Designing a minibinder against a Streptomyces AraC family protein

The target was an AraC family ligand binding domain-containing protein from Streptomyces.

Target sequence: MSQTGHPYAALTAVFVGDFTMPRGVKFATHQHPVHQLAWSAKGLLRIRTDSGSWLLPPSLALWIPAGLPHATEAEGDTVMRSPYVDPARCPESAAWTEPTVLAVGPSCAP

Starting minibinder: MKENKKEVLKDLKEFLKDLRESFEKNDKSGKISSSTRRKLISILSFLLDALESGNFEVVDNPP

Computed backbone of the complex, before any changes:
């Protein structure tokens, strides 16, 4: 019997990671065969890849293509809520081979 | 206090809906290609359909 979660590629097309990350918590560089939309509902999330580094407040998400190595760090007390998507169940997503920032509408920055 | 599955779903769904609406309405300003925009909307719709139908799992111990 597994934990409350299941292996993301075997049972459903979508998994949602619910990770409470105190400041300074890191997930070391890794990769997985599913796409990830890295997003936090609270706090500040840093993602690093070979091609760049992104700092994501709750208004931004980073699309991380399947198989792309990346590391994650909580810059403050962060609540990460990231869906993971099986590429086989969403073929249109194969067109995205690089990390891509997604933002809600035009910014109304102070 | 740990948030439950219902709270996780609410926050994420709200963000994804806002993203999808942004791409649906922003077809004439800060341009991306029509093909790229359609693919993003399709991916976001796929995610929202899974969340709303309950066809997903929540995990709390990432790799």
């Amino acid at each position: 019997m597994s934990q409350t979660g299941h292996p993301y590629a075997a049972l459903t097309a979508v998994f949602v990671g619910d990770f409470t990350m105190p400041r300074g918590v890191k997930f070391a560089t890794h990769q997985h065969p599913v796409h990830q939309l890295a997003w936090s509902a609270k706090g500040l999330l840093r993602i690093r890849t070979d091609s760049g580094s992104w700092l994501l407040p709750p208004s931004l998400a980073l699309w991380i293509p399947a198989g792309l190595p990346h590391a994650t760090e909580a810059e403050g007390d962060t609540v990460m809520r990231s869906p993971y998507v099986d590429p086989a169940r969403c073929p249109e997503s194969a067109a995205w081979t690089e990390p891509t920032v997604l933002a809600v509408g035009p910014s109304c920055a102070p | 206090m740990k948030e439950n599955k219902k709270e996780v779903l609410k926050d994420l769904k709200e963000f994804l809906k806002d993203l999808r609406e942004s791409f649906e309405k922003n077809d004439k300003s800060g341009k991306i290609s029509s093909s790229t925009r359609r693919k993003l909307i399709s991916i976001l719709s796929f995610l929202l359909d899974a969340l709303e139908s309950g066809n997903f799992e929540v995990v709390d111990n990432p790799p």

All structures and outcomes here were computed, so every change in binding is a prediction rather than a measurement.

Variant 1. The starting design was the first template, meaning the best binder so far, and it received F15->Q/I43->E. The binder's F15, in helix 1, had rested against target W39, S59, A61 and V104, while I43, in helix 2, met target W63, C90 and S93. Predicted binding was greatly reduced, and the variant could not be placed reliably on the target. Polar groups probably suited these largely hydrophobic patches poorly, though either mutation could have been responsible.

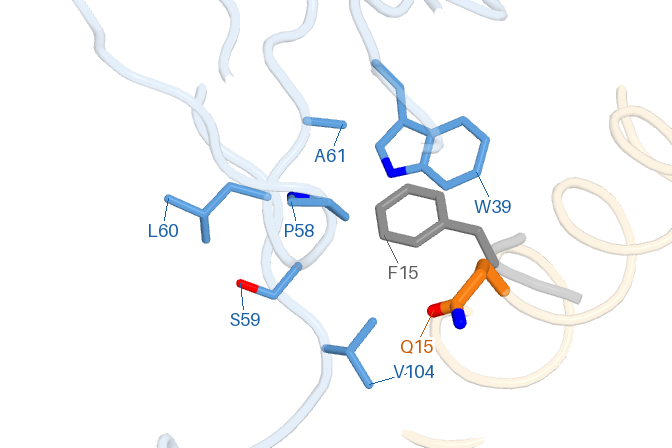
F15->Q near target W39, S59, A61 and V104, with the variant laid onto the earlier pose, the old side chain gray, the new one orange and target residues blue. Here and below, any dashes link polar atoms that lie close in one sampled model; the text counts only contacts that most of the models share.

Variant 2. Next came F46->Y/D60->A. In helix 2, F46 had covered target A13, V14, V85, R89 and C90, whereas D60, in the binder's tail, only grazed target D18 and F19. Predicted binding was essentially unchanged. Y46 kept all those partners except A13 and hydrogen-bonded to the R89 backbone, while A60 stayed peripheral. Retaining the aromatic ring may have mattered more than adding a hydroxyl.

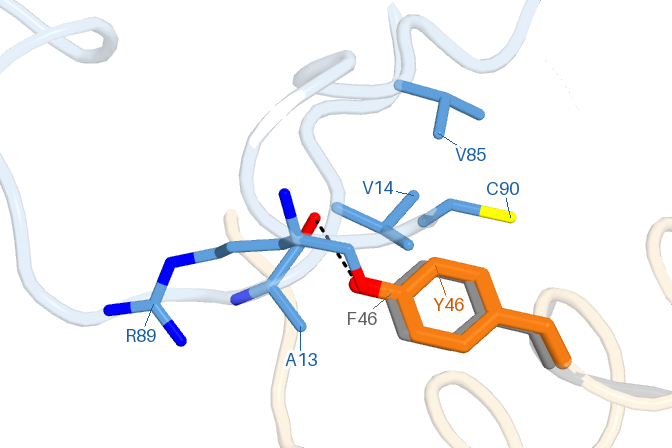
F46->Y beside target A13, V14, V85, R89 and C90.

Variant 3. L19->R replaced a helix 1 leucine that lay along target L102, A103 and V104. Predicted affinity held roughly steady. R19 touched only L102, and the binder's S22 lost its hydrogen bond to the target's G105 backbone. New contacts from binder F15, K39 and L44 may have compensated.

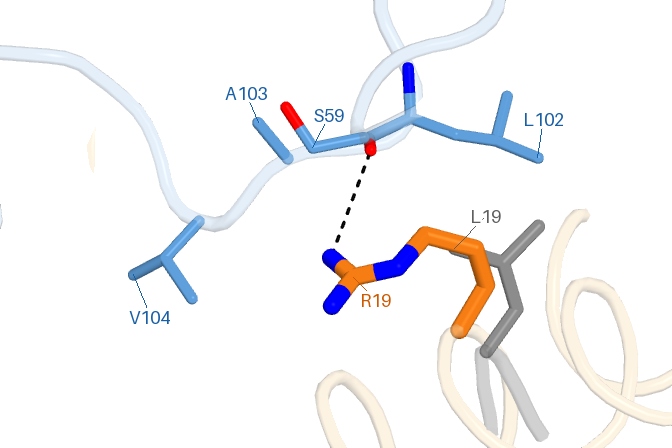
L19->R with target L102, A103 and V104.

Variant 4. N55->F/F56->Y altered the loop after helix 2, where N55 had brushed target T12 and V14, and F56 leaned on V14. The variant was about level with the template by the score. F55 formed backbone hydrogen bonds with target A13 and V14, and Y56 kept the V14 contact. Such bonds need no particular side chain, so the new ring probably added little.

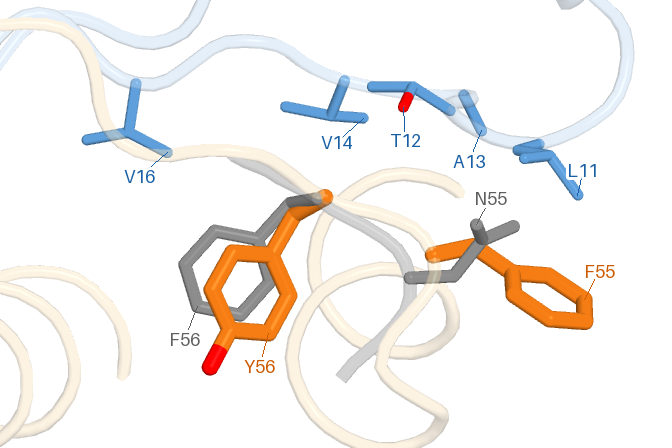
N55->F/F56->Y near target T12, A13, V14 and V16.

Variant 5. E3->D/D60->N changed a helix 1 residue with no lasting target contact and the tail residue that skimmed target D18 and F19. There was no clear change in predicted binding. D3 remained free, and N60 hydrogen-bonded to the target's D18 backbone. A bond at an exposed edge competes with water, which may explain the lack of benefit.

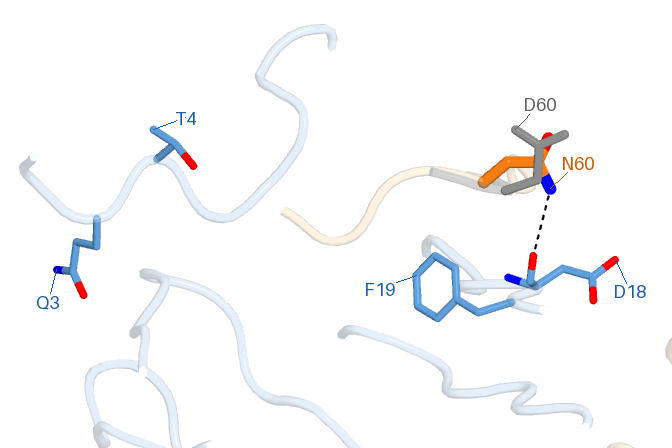
D60->N near target D18 and F19.

Variant 6. E3->L/L47->G paired that same free position with a helix 2 leucine seated on target V14, P83 and V85. Predicted affinity fell sharply, and no dependable binding pose emerged. L47->G was the likelier cause, since glycine both removes the hydrophobic side chain and tends to destabilize a helix.

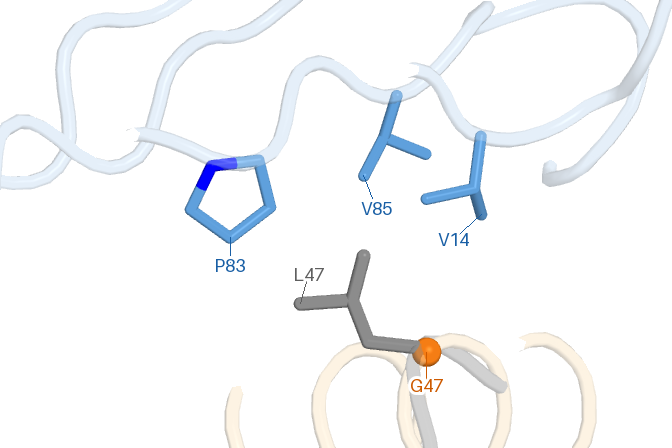
L47->G with target V14, P83 and V85.

Variant 7. In I43->V/D60->M, the isoleucine had contacted target W63, C90 and S93, and the aspartate had hardly reached the target. Predicted binding stayed about the same. V43 kept all three partners and added target E92, while M60 settled against target D18. A smaller hydrophobic residue apparently sufficed at position 43, in contrast to the glutamate tried in variant 1.

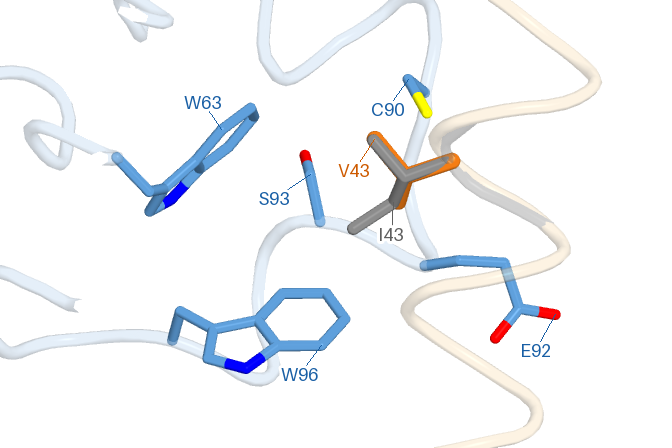
I43->V among target W63, C90, E92 and S93.

Variant 8. E3->R/N55->D revisited the unengaged E3 and the loop residue lightly touching target T12 and V14. Predicted affinity scarcely moved. R3 just reached target D18, while D55 met target T12 and A13, hydrogen-bonded to the A13 backbone and formed a salt bridge with R89. The cost of stripping water from the charges may have offset these gains.

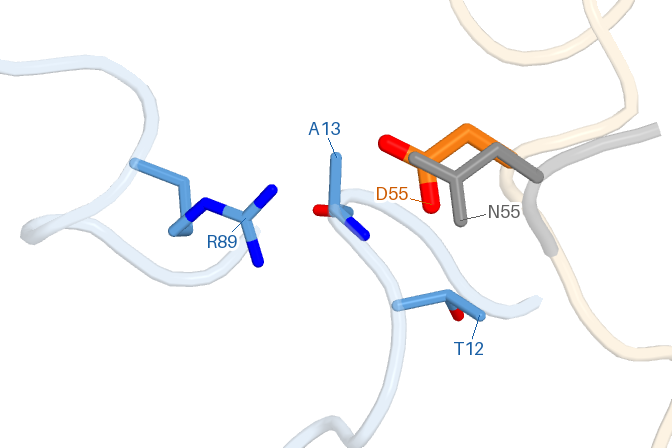
N55->D beside target T12, A13 and R89.

Variant 9. K39->E/P62->L changed a helix 2 lysine at the fringe of target E92, A95 and W96, and a tail proline lying on target F19 and F27. Predicted binding improved, and this became the template. L62 moved against target H32 and Y84, with a backbone hydrogen bond to Y84, and the binder's P63 made backbone hydrogen bonds to target Q36 and T72. E39 sat against the like-charged target E92. A better-seated tail therefore seemed the more plausible explanation, although neither mutation was tested alone.

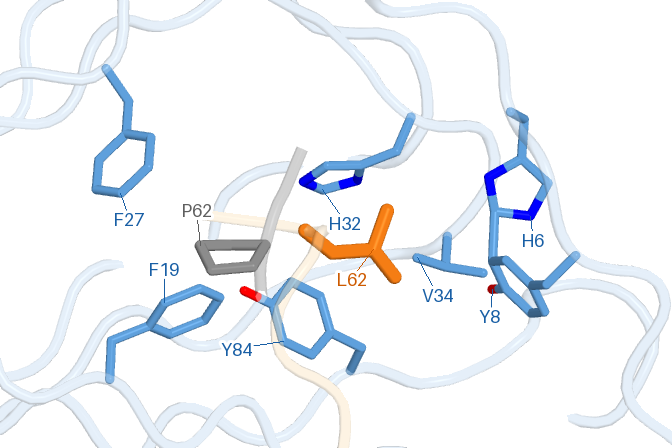
P62->L near target F19, F27, H32 and Y84.

Variant 10. L51->Q replaced a helix 2 leucine that made only glancing contact with target V16. The variant was far inferior by the score. Q51 had no stable target partner, and the binder's L62 lost its contact with target H32 and its hydrogen bond to Y84. The slight V16 contact hardly explained so large a drop. L51 may have supported the binder's own core and helped position the tail.

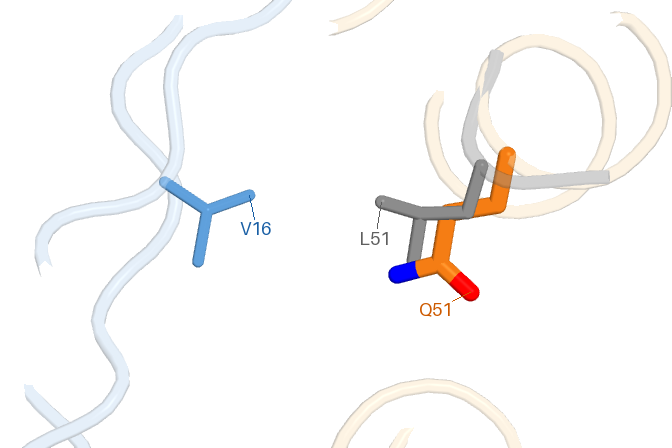
L51->Q beside target V16.

Variant 11. Both mutations in L16->K/S22->T lay in helix 1, where L16 had grazed target L37 and S22 hydrogen-bonded to the target's G105 backbone. Predicted affinity dropped steeply. K16 made no lasting contact, T22 met target A103 instead, and the binder's F15 lost target S59 and A61. The G105 bond had vanished harmlessly in variant 3, so a charge disturbing the helix packing at position 16 was a plausible, though unproven, cause.

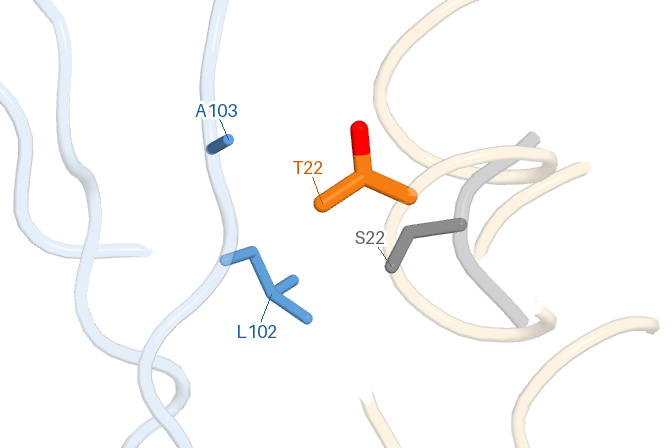
S22->T near target L102 and A103, with the old binder laid onto the new pose.

Variant 12. D11->S shortened a helix 1 residue that had touched target A41 and formed a salt bridge with R81. Predicted affinity rose, and the mutation joined the template. S11 hydrogen-bonded to R81, and in the tail the binder's V59 gained contact with target Y84. A small neutral side chain may have satisfied the arginine at a lower cost in shed water than a carboxylate did.

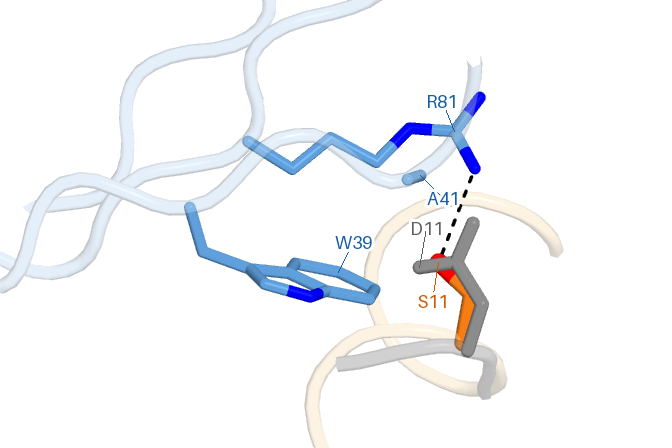
D11->S with target W39, A41 and R81.

Variant 13. L51->A/V59->I combined the leucine at the edge of target V16 with a tail valine that touched target F15 and Y84 and paired with the V16 backbone. Predicted binding was much reduced. A51 lost touch with the target. I59 added backbone bonding to target D18 but left Y84, and the binder's L62 left both H32 and Y84. The resemblance to variant 10 suggested that position 51 needed hydrophobic bulk, though the larger I59 could also have displaced the tail.

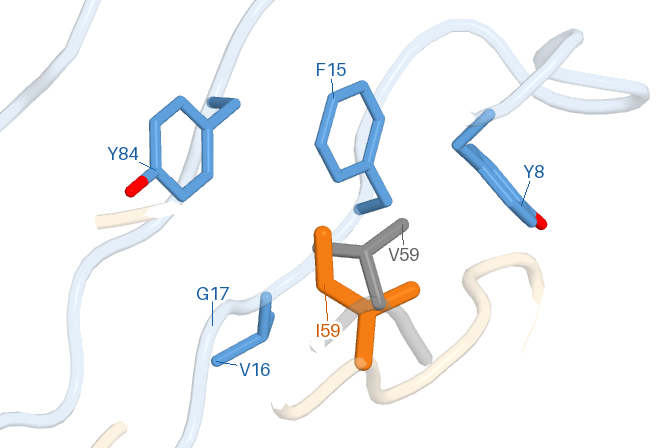
V59->I near target F15, V16 and Y84.

Variant 14. E57->R reversed the charge of a tail residue that lay on target T12 and F15 and made backbone hydrogen bonds with V14 and V16. Predicted binding was about as before. R57 kept every one of those contacts, as might be expected for a residue held mainly through its backbone.

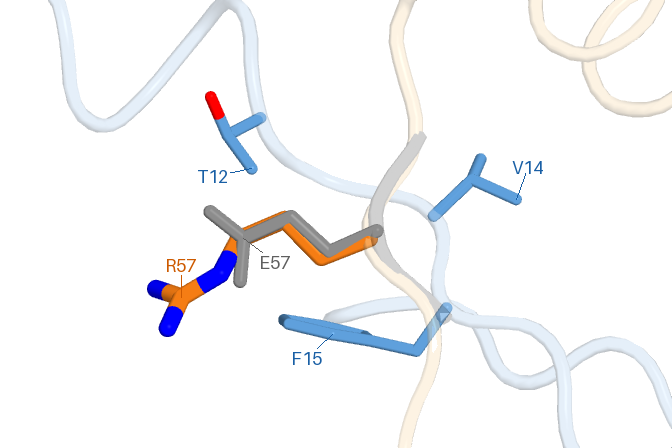
E57->R alongside target T12, V14 and F15.

Variant 15. F46->A/N55->E changed the helix 2 ring, by then resting on target A13, V14 and V85, and the loop residue bordering target T12 and V14. Predicted affinity fell a long way. A46 touched only target Y8, and E55 remained marginal. Because position 55 had accepted phenylalanine and aspartate, and position 46 had accepted tyrosine, losing the aromatic ring was the probable cause.

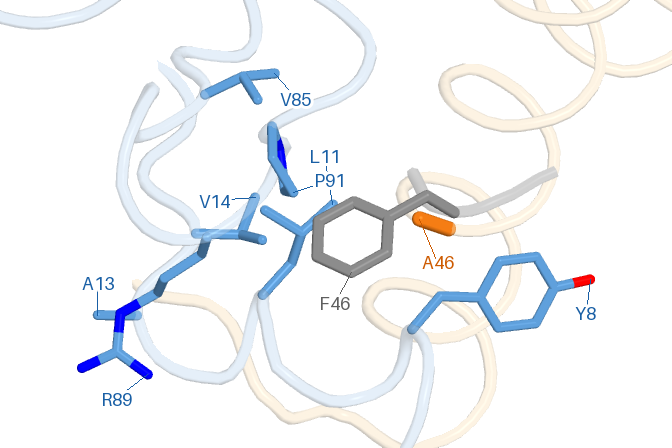
F46->A near target Y8, A13, V14 and V85.

Variant 16. S35->R lengthened a helix 2 residue that had no consistent target partner. The score put it roughly on a par with the template. R35 found no partner either, presumably because it faced solvent.

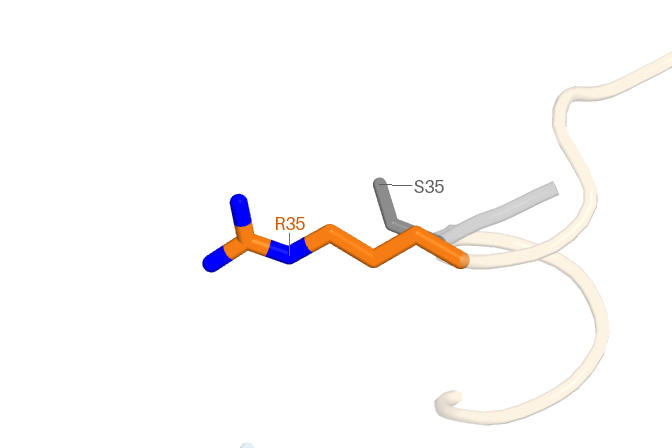
S35->R, with no target residue close enough to be drawn.

Variant 17. S42->E added a charge in helix 2, where the serine had just reached target P91. Predicted binding was effectively unchanged. E42 lay more fully against P91, but proline offers a carboxylate no complementary charge, so there was probably little to gain.

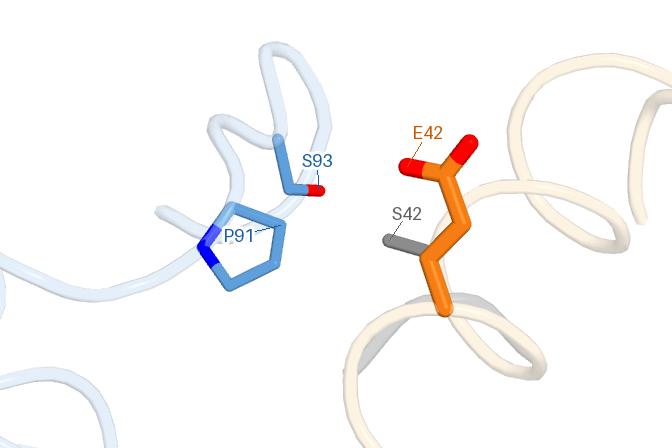
S42->E near target P91 and S93.

Variant 18. T36->Q/L40->M changed two helix 2 residues that both touched target W96, with L40 also meeting target L102. The variant was superior by the score and became the template. The binder's Q36 lay against target A95 and W96 and hydrogen-bonded with both. M40 kept its partners and reached target W63, while the binder's F23 shifted from L102 to W96. Longer, flexible side chains seemed to enclose W96 more fully, though their separate contributions were unknown.

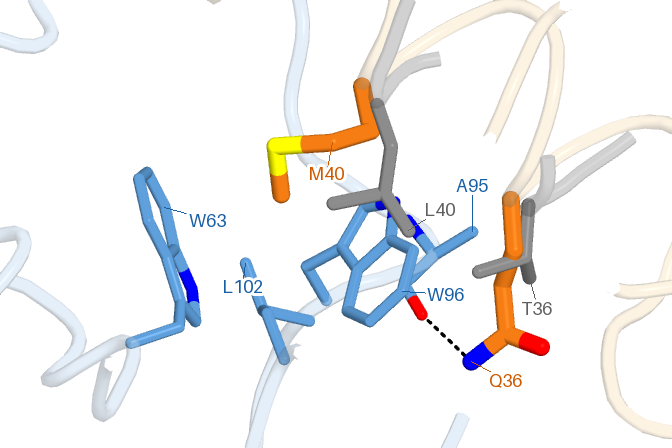
T36->Q/L40->M around target W63, A95, W96 and L102.

Variant 19. L19->W/L47->K replaced the helix 1 leucine on target L102, A103 and V104 and the helix 2 leucine on target V14 and P83. Predicted binding was severely reduced, leaving no trustworthy pose. Position 19 had tolerated arginine, whereas both variants that removed L47 fared badly. Burying a lysine was thus the leading suspect, although the bulky tryptophan might also have clashed.

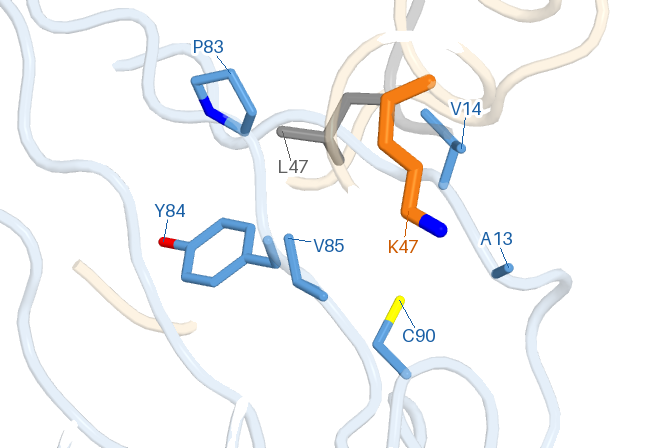
L47->K near target V14, P83 and V85.

The best design was variant 18, carrying D11->S/T36->Q/K39->E/L40->M/P62->L. Its interface was modelled with confidence, and its predicted binding was greatly improved over the start.

Final minibinder: MKENKKEVLKSLKEFLKDLRESFEKNDKSGKISSSQRREMISILSFLLDALESGNFEVVDNLP

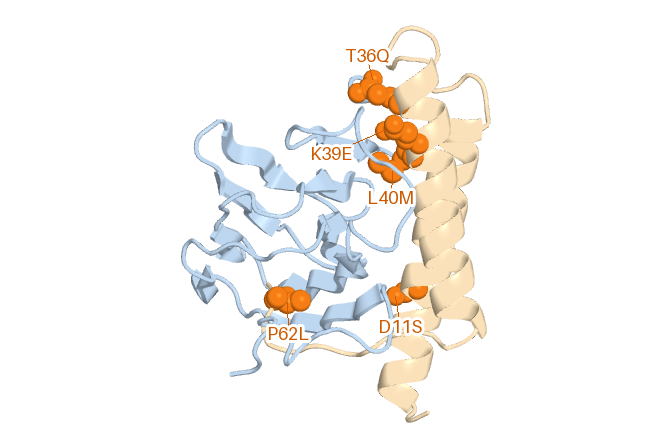
The final complex, with the target pale blue, the binder pale orange and the side chains that differ from the start as orange spheres.

For this target, the predictions favored a hydrophobic face spanning both binder helices. That meant phenylalanine at 15 against target W39 and V104, isoleucine or valine at 43 against W63, an aromatic ring at 46 over V14 and V85, and leucine at 47 against V14 and P83. They also favored keeping the binder's L16 and L51, despite their slight contact with the target. Variants that put polar, charged or very small residues at these positions had much lower predicted affinity, though only L51 was changed alone.

Around that face, the predictions favored a small neutral serine at binder position 11 facing target R81, and glutamine at 36 with methionine at 40 around target W96. They favored a tail paired through its backbone with target V14 and V16, with V59 and L62 reaching Y84, although L62 was only ever introduced together with E39. Changes at binder positions 3, 35, 42, 55, 57 and 60 brought no predicted benefit, so extra charges or hydrogen bonds at the rim looked less valuable than preserving the hydrophobic face and a well-seated tail.